The target is a PqqD family protein from Acidobacteriota.

Target sequence: MNSFPDEAFLAVVPFQALSSEPGEDGTVVLIRPKILSKRWTWLLRMMKKPNYRVKLDARGTAVWQACDGVRTVAEVAQVVAEAFPGEPDAIHRTALFIRELARGQFINLFHRPDPLS

Starting antibody Fv, numbered sequentially along each chain: VH: EVQLVESGGGVVQPGGSLRLSCAASGFTLNNNFMHWVRQAPGKGLEWVSVILAGTGRTYYADSVKGRFSISRDDSKNSLYLQMNSLRTEDTALYYCAKETFAEIDDDGFVEYFIDVWGQGTTVTVSS VL: QSVLTQPPSASGTPGQRVTISCSGSSSNIRRLYMNWYQQLPGTAPKLLIYSNNNRASGVPDRFSGSKSGTSASLAISGLQSEDEADYYCAARIRPAEMVFGGGTKLTVL

Computed backbone of the complex, before any changes:
Amino acid sequence: MNSFPDEAFLAVVPFQALSSEPGEDGTVVLIRPKILSKRWTWLLRMMKKPNYRVKLDARGTAVWQACDGVRTVAEVAQVVAEAFPGEPDAIHRTALFIRELARGQFINLFHRPDPLS
Amino acid sequence: EVQLVESGGGVVQPGGSLRLSCAASGFTLNNNFMHWVRQAPGKGLEWVSVILAGTGRTYYADSVKGRFSISRDDSKNSLYLQMNSLRTEDTALYYCAKETFAEIDDDGFVEYFIDVWGQGTTVTVSS
Amino acid sequence: QSVLTQPPSASGTPGQRVTISCSGSSSNIRRLYMNWYQQLPGTAPKLLIYSNNNRASGVPDRFSGSKSGTSASLAISGLQSEDEADYYCAARIRPAEMVFGGGTKLTVL
């Protein structure tokens, strides 16, 4: 697996599927249940702290807010690069961040690309 | 028990407006993608609009874009469809529908489907 | 290309197996998760099959779904008179858009 986005991933559409709360200075805090399995979600009612809470900085908030279910990864990265000009390697770093949010199930990805042939 | 109950349908002249309501029970509406789907008499199902969970972003079929507005009121657990500039081709039974997902894979890819439908409310646009 | 195409009608006799197809372009349906809805006369649609081949809760096992290449299929074995209904394939083609097939009217002879 590539550690960097390839052209196929740049065409993937990310979107928010979980709740967030306002953070400081216009940032957001992402709220994710610790158990996402539909079979075992009833266990959440037994937990004292059922959610992970992840504070985003200004750049992370911009990425999160741009994941609207219409923009591709490439388009999200462009919006963020325009909002934070002068950052080196901004497109690749944004794509990596989107991958990490998706692996953590803070966002969802739409339509897995076809396997390489 | 998950239920969706639509209301607000009626008879209206072309160019008129109507607001549909959908009361949800048994689940938290703003944690789900919510749809309006319509069915003209004797015709098939046609997707109209969606409001996304969390952010509340909204999207529309081209046939209604600019005329219809989907919204929700979280305090009432209710979904709405404001229909303006109605046309005779908007005559249909309008369903409220709840969407869910089956599985999220290790990379974050997800499969969506509508799992619950209301019984619909009828809109008739005629002169 | 993005349109899901179903035959407008299908028929069978009680006890037989009937298959309803749903097709589109290879790029449209190959990556799609196909769902199937049953609409009995005068009622709201009801979920039968989700994610190509999973039966919804309470759906008899004589209903099955499959997808192969550019086509999806709903199969009904042991056809019964109460299966007379309209059947729709559907898919979420983007997070912001859902599409329905044109529907198939199943007649039980």

All structures here, and all gains, losses and neutral effects, are computational estimates rather than measurements.

## Trial 1

VH T55I/I104M and VL L32E alter residues that lie against target Gln16, against Gln105 and marginally near His111, respectively. Compared with the parent, here the starting design, the variant is predicted to lose affinity. VH Ile55 gains a backbone hydrogen bond to Gln16, VH Met104 stays on Gln105, and VL Glu32 meets Phe110. Placing a carboxylate against that ring may be costly, and VH Arg57 also loses its bond to the target's Gln65 backbone.

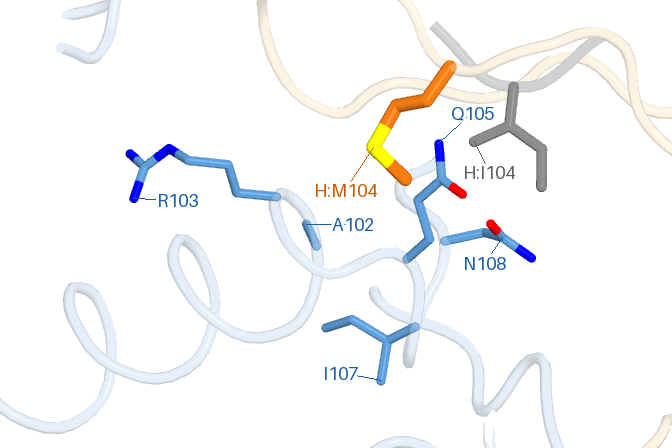
VH I104M near Gln105, with the old side chain gray, the new one orange and target residues blue. Throughout, dashed lines are the polar contacts of just the one model drawn; the text goes by what most predictions agree on, which may be fewer bonds.

## Trial 2

VH T100V/D105A and VL R94Y replace a hydrogen-bond partner of target Lys38, a salt-bridge partner of Arg112 and an arginine grazing Phe110. The predicted effect on binding is strongly destabilizing. No reliable pose emerges, though removing two polar anchors from CDR-H3 at once is a plausible cause.

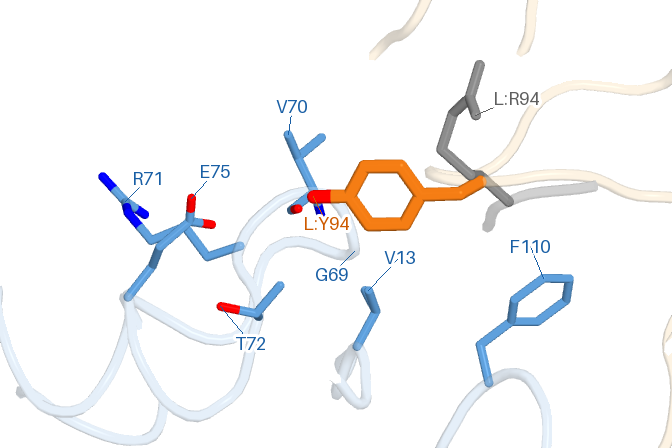
VL R94Y, overlaid on the parent's pose, near target Val70 and Phe110.

## Trial 3

VH Y59I/Y112H changes two tyrosines: the first hydrogen-bonds to the target's Asp68 backbone, while the second rests on Phe15 and bonds to Asn108. The variant is modelled as the weaker binder. Its placement is uncertain, but isoleucine cannot supply the hydroxyl bond, and histidine offers Phe15 a smaller, more polar ring.

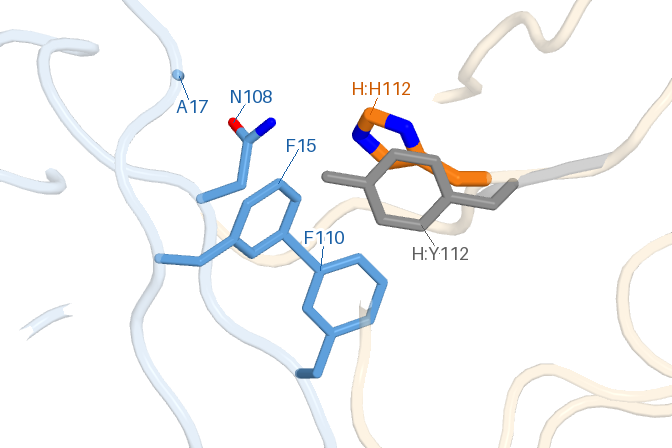
VH Y112H beside target Phe15, Asn108 and Phe110.

## Trial 4

VH F33H/Y59W and VL I93L affect the ring on target Phe15, the hydroxyl bonded to Asp68 and a slight contact with Phe110 and His111. They are expected to render the binder much less potent. Without a dependable pose the cause stays open, although, like trial 3, this removes the VH Tyr59 hydroxyl and puts histidine beside Phe15.

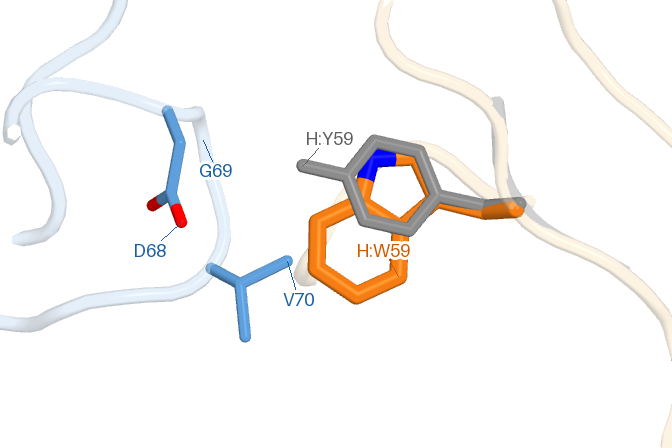
VH Y59W, overlaid on the parent's pose, near target Asp68, Gly69 and Val70.

## Trial 5

VH F101V/F109Y changes two CDR-H3 phenylalanines. The first contacts target Lys38 through side chain and backbone, and the second lies across Val12 and the stretch from Leu109 to Pro113. Predicted affinity improves, and this variant becomes the parent. VH Tyr109 keeps those contacts except Phe110, VH Val101 only brushes Lys38, and VL Arg31 leaves Asp114. Tyrosine may suit this partly polar patch, but the contacts do not explain the gain.

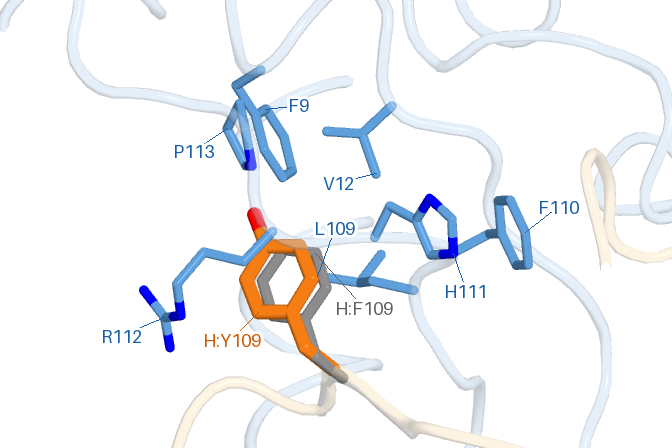
VH F109Y among target Val12, Leu109, His111, Arg112 and Pro113.

## Trial 6

VH T55E/D107V replaces the threonine on target Gln16 and an aspartate that now bridges Arg103 and Arg112. The pair is predicted to reduce affinity sharply. VH Glu55 hydrogen-bonds to Ser20, but VH Val107 cannot form salt bridges, and VH Val110 slips off Phe15. The lost charge pairing probably outweighs the new bonds.

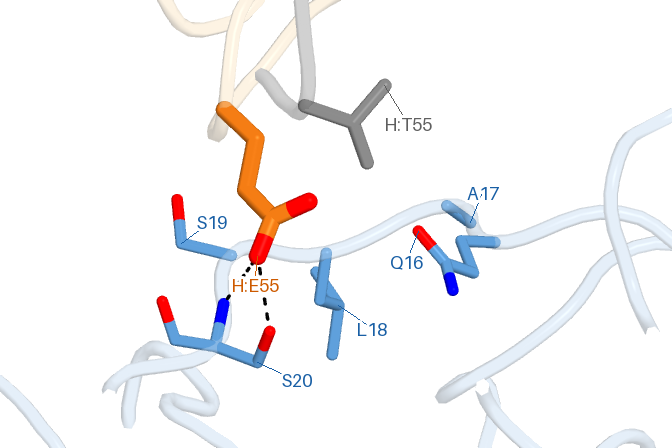
VH T55E beside target Gln16 through Ser20.

## Trial 7

VH Y109W and VL A96N enlarge the ring between target Val12 and Pro113 and an alanine at the fringe of Gly69 and Val70. The computed verdict is strongly destabilizing for binding, with no trustworthy pose. Tryptophan may be too bulky for a site that accepts phenylalanine and tyrosine, though the asparagine could equally be responsible.

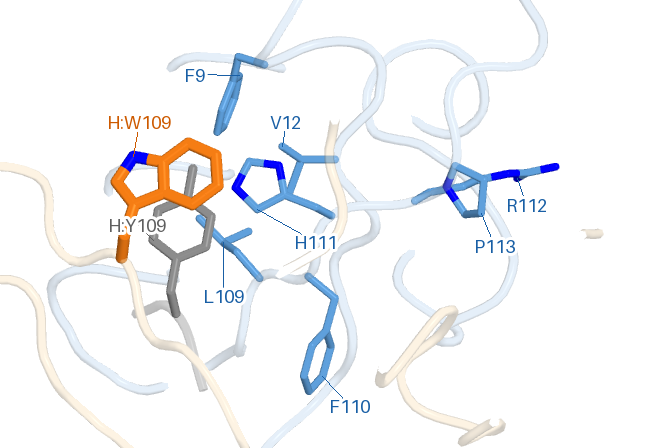
VH Y109W among target Phe9, Val12, Leu109 and Pro113.

## Trial 8

VH R57H/D107E and VL L32E replace an arginine contacting target Gln16, Gln65 and Asp68, the aspartate bridging Arg103 and Arg112, and the leucine near His111. The variant is predicted to bind far more weakly. VH His57 retains only the Asp68 contact, VH Glu107 forms no salt bridge, and VL Arg31 and Tyr33 both lose His111. Weakening several attachment points together probably accounts for the drop.

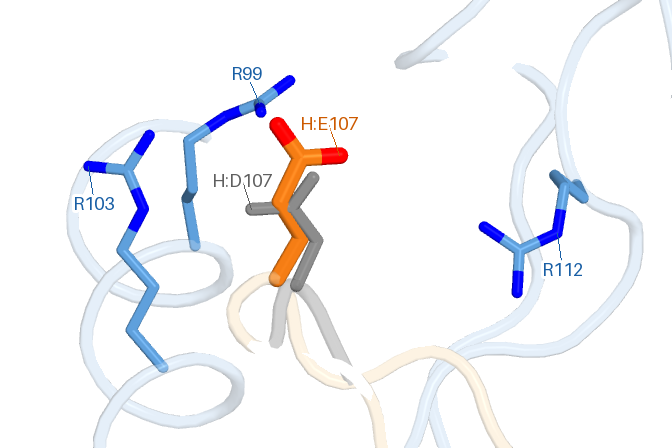
VH D107E near target Arg99, Arg103 and Arg112.

## Trial 9

VH D107V and VL R94N remove the acid paired with target Arg103 and Arg112 and the arginine skimming Phe110. In the model, they leave the binder much less potent, and its position is unresolved. The valine is shared with trial 6, suggesting that this basic patch needs a negative partner.

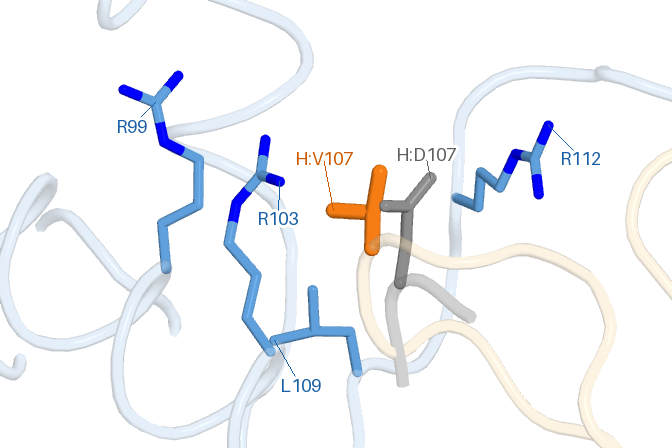
VH D107V near target Arg103, Leu109 and Arg112.

## Trial 10

VH G54F/Y112F changes a CDR-H2 glycine that scarcely reaches target Ser19 and the tyrosine contacting Phe15 and Asn108. Computed affinity rises, and both substitutions pass into the parent. VH Phe54 covers Ala17 and Leu18, while VH Phe112 trades the Asn108 hydrogen bond for contact with Phe110, keeping Phe15. VL Arg31 regains Asp114, and VH Arg57 releases Gln16. Added nonpolar burial at either ring likely offsets the lost bonds.

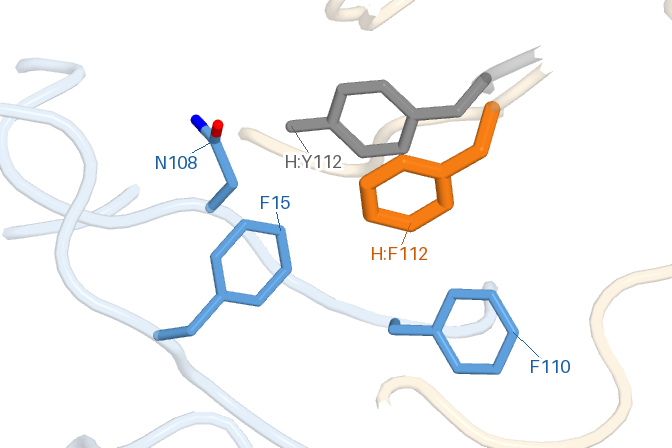
VH Y112F beside target Phe15, Asn108 and Phe110.

## Trial 11

VH D107M and VL R30N/P95V replace the acid bridging target Arg112, an arginine on Asp114 and the CDR-L3 proline seated against Val13, Gly69 and Phe110. Relative to the parent, a large loss of affinity is predicted. No pose is well supported. VH position 107 again loses its charge, and removing proline may also loosen the light-chain loop.

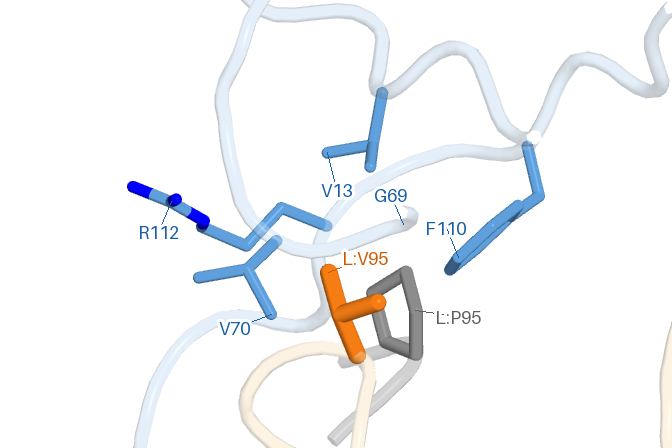
VL P95V near target Val13, Gly69 and Phe110.

## Trial 12

VH D107E and VL R92F/R94S alter the aspartate paired with target Arg112 and two arginines, one against Phe110 and one at its edge. The predicted effect is stabilizing, and the variant becomes the parent. VH Glu107 pairs with Arg103, VL Phe92 lies on Phe110 and VL Ser94 stays peripheral, while VH Asp105 loses its bridge to Arg112. Aromatic packing and less positive charge near a basic surface may help. Given trial 8, the glutamate's value seems to depend on context.

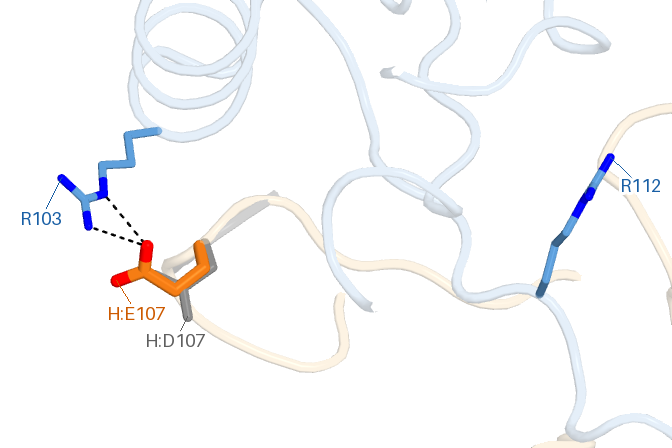
VH D107E near target Arg103 and Arg112.

## Trial 13

VH L52R and VL R31K change a leucine loosely adjoining target Asp68 and Gly69 and an arginine lying along Pro113 and Asp114. This variant is expected to be the weaker binder. VH Arg52 reaches Phe15 and bonds to the Asp68 backbone, but VL Lys31 keeps only a trace of contact with Asp114. Lysine may lack the flat surface needed here, or burying the new arginine may be costly.

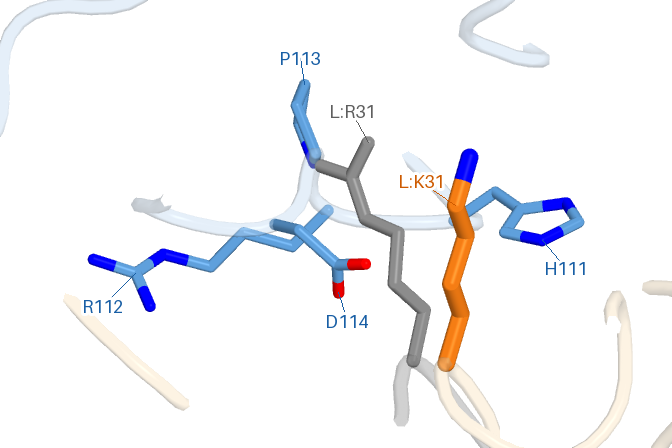
VL R31K beside target Pro113 and Asp114.

## Trial 14

VH L52R and VL E97R combine the same change near target Asp68 with a charge reversal at a residue lacking stable target contacts. They are predicted to make the binder less potent. VH Arg52 again meets Phe15 and VL Arg97 stays clear, while VH Phe54 loses Leu18 and Ser19 and VH Glu107 loses Arg103. With trial 13, this suggests that a long cation fits poorly beside Phe15.

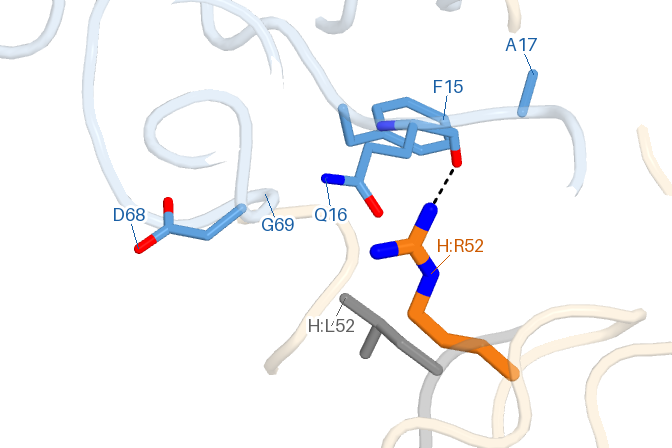
VH L52R near target Phe15, Asp68 and Gly69.

## Trial 15

VH T55G/I104L changes the threonine on target Gln16 and an isoleucine that no longer contacts the target consistently. Predicted affinity is essentially unchanged, and the parent is kept. VH Gly55 largely gives up Gln16 and VH Leu104 remains detached, so neither side chain appears to contribute much.

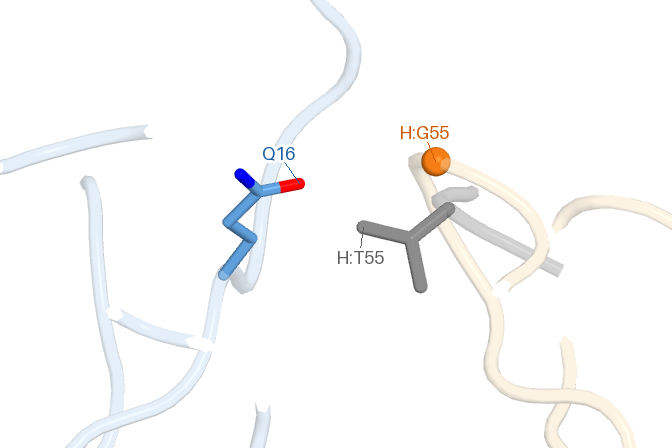
VH T55G beside target Gln16.

## What the predictions favor

The best design comes from trial 12 and carries VH G54F/F101V/D107E/F109Y/Y112F and VL R92F/R94S. It has a confidently modelled interface and is predicted to bind far better than the starting design.

Final sequence: VH: EVQLVESGGGVVQPGGSLRLSCAASGFTLNNNFMHWVRQAPGKGLEWVSVILAFTGRTYYADSVKGRFSISRDDSKNSLYLQMNSLRTEDTALYYCAKETVAEIDDEGYVEFFIDVWGQGTTVTVSS VL: QSVLTQPPSASGTPGQRVTISCSGSSSNIRRLYMNWYQQLPGTAPKLLIYSNNNRASGVPDRFSGSKSGTSASLAISGLQSEDEADYYCAAFISPAEMVFGGGTKLTVL

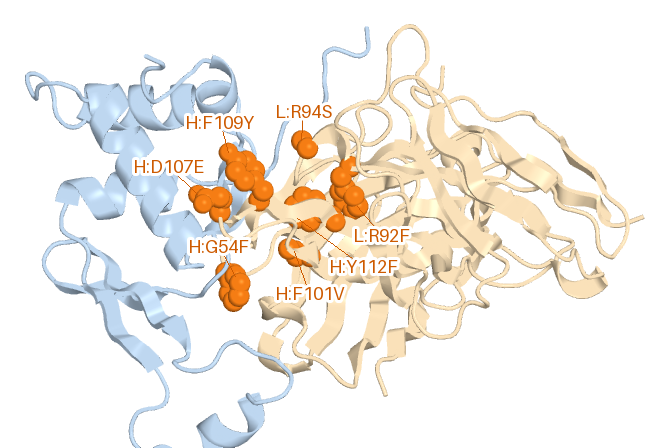
The final complex, with the target pale blue, the binder pale orange and substituted side chains as orange spheres.

The predictions favor a nonpolar core over the target's strand residues Phe15 and Phe110, supplied by VH Phe33, Val110 and Phe112 and VL Phe92 and Pro95. Beside it, VH Gly108 and Val110 pair backbone to backbone with target Leu109, and VH Tyr109 covers Val12, Leu109 and His111. A further ring, VH Phe54, extends the interface over target Ala17 to Ser19.

Around this core, the favored residues are an acid at VH 107 facing the target's arginines, VH Arg57 and Tyr59 at target Asp68, and VL Arg31 along Pro113 and Asp114. VH 55 and 104 appear to matter less.

The choices to avoid are an uncharged residue at VH 107, arginine at VH 52, glutamate at VL 32, histidine in place of the rings on target Phe15, loss of VH Tyr59 and perhaps tryptophan at VH 109. Each appears only alongside other substitutions, so these remain inferences.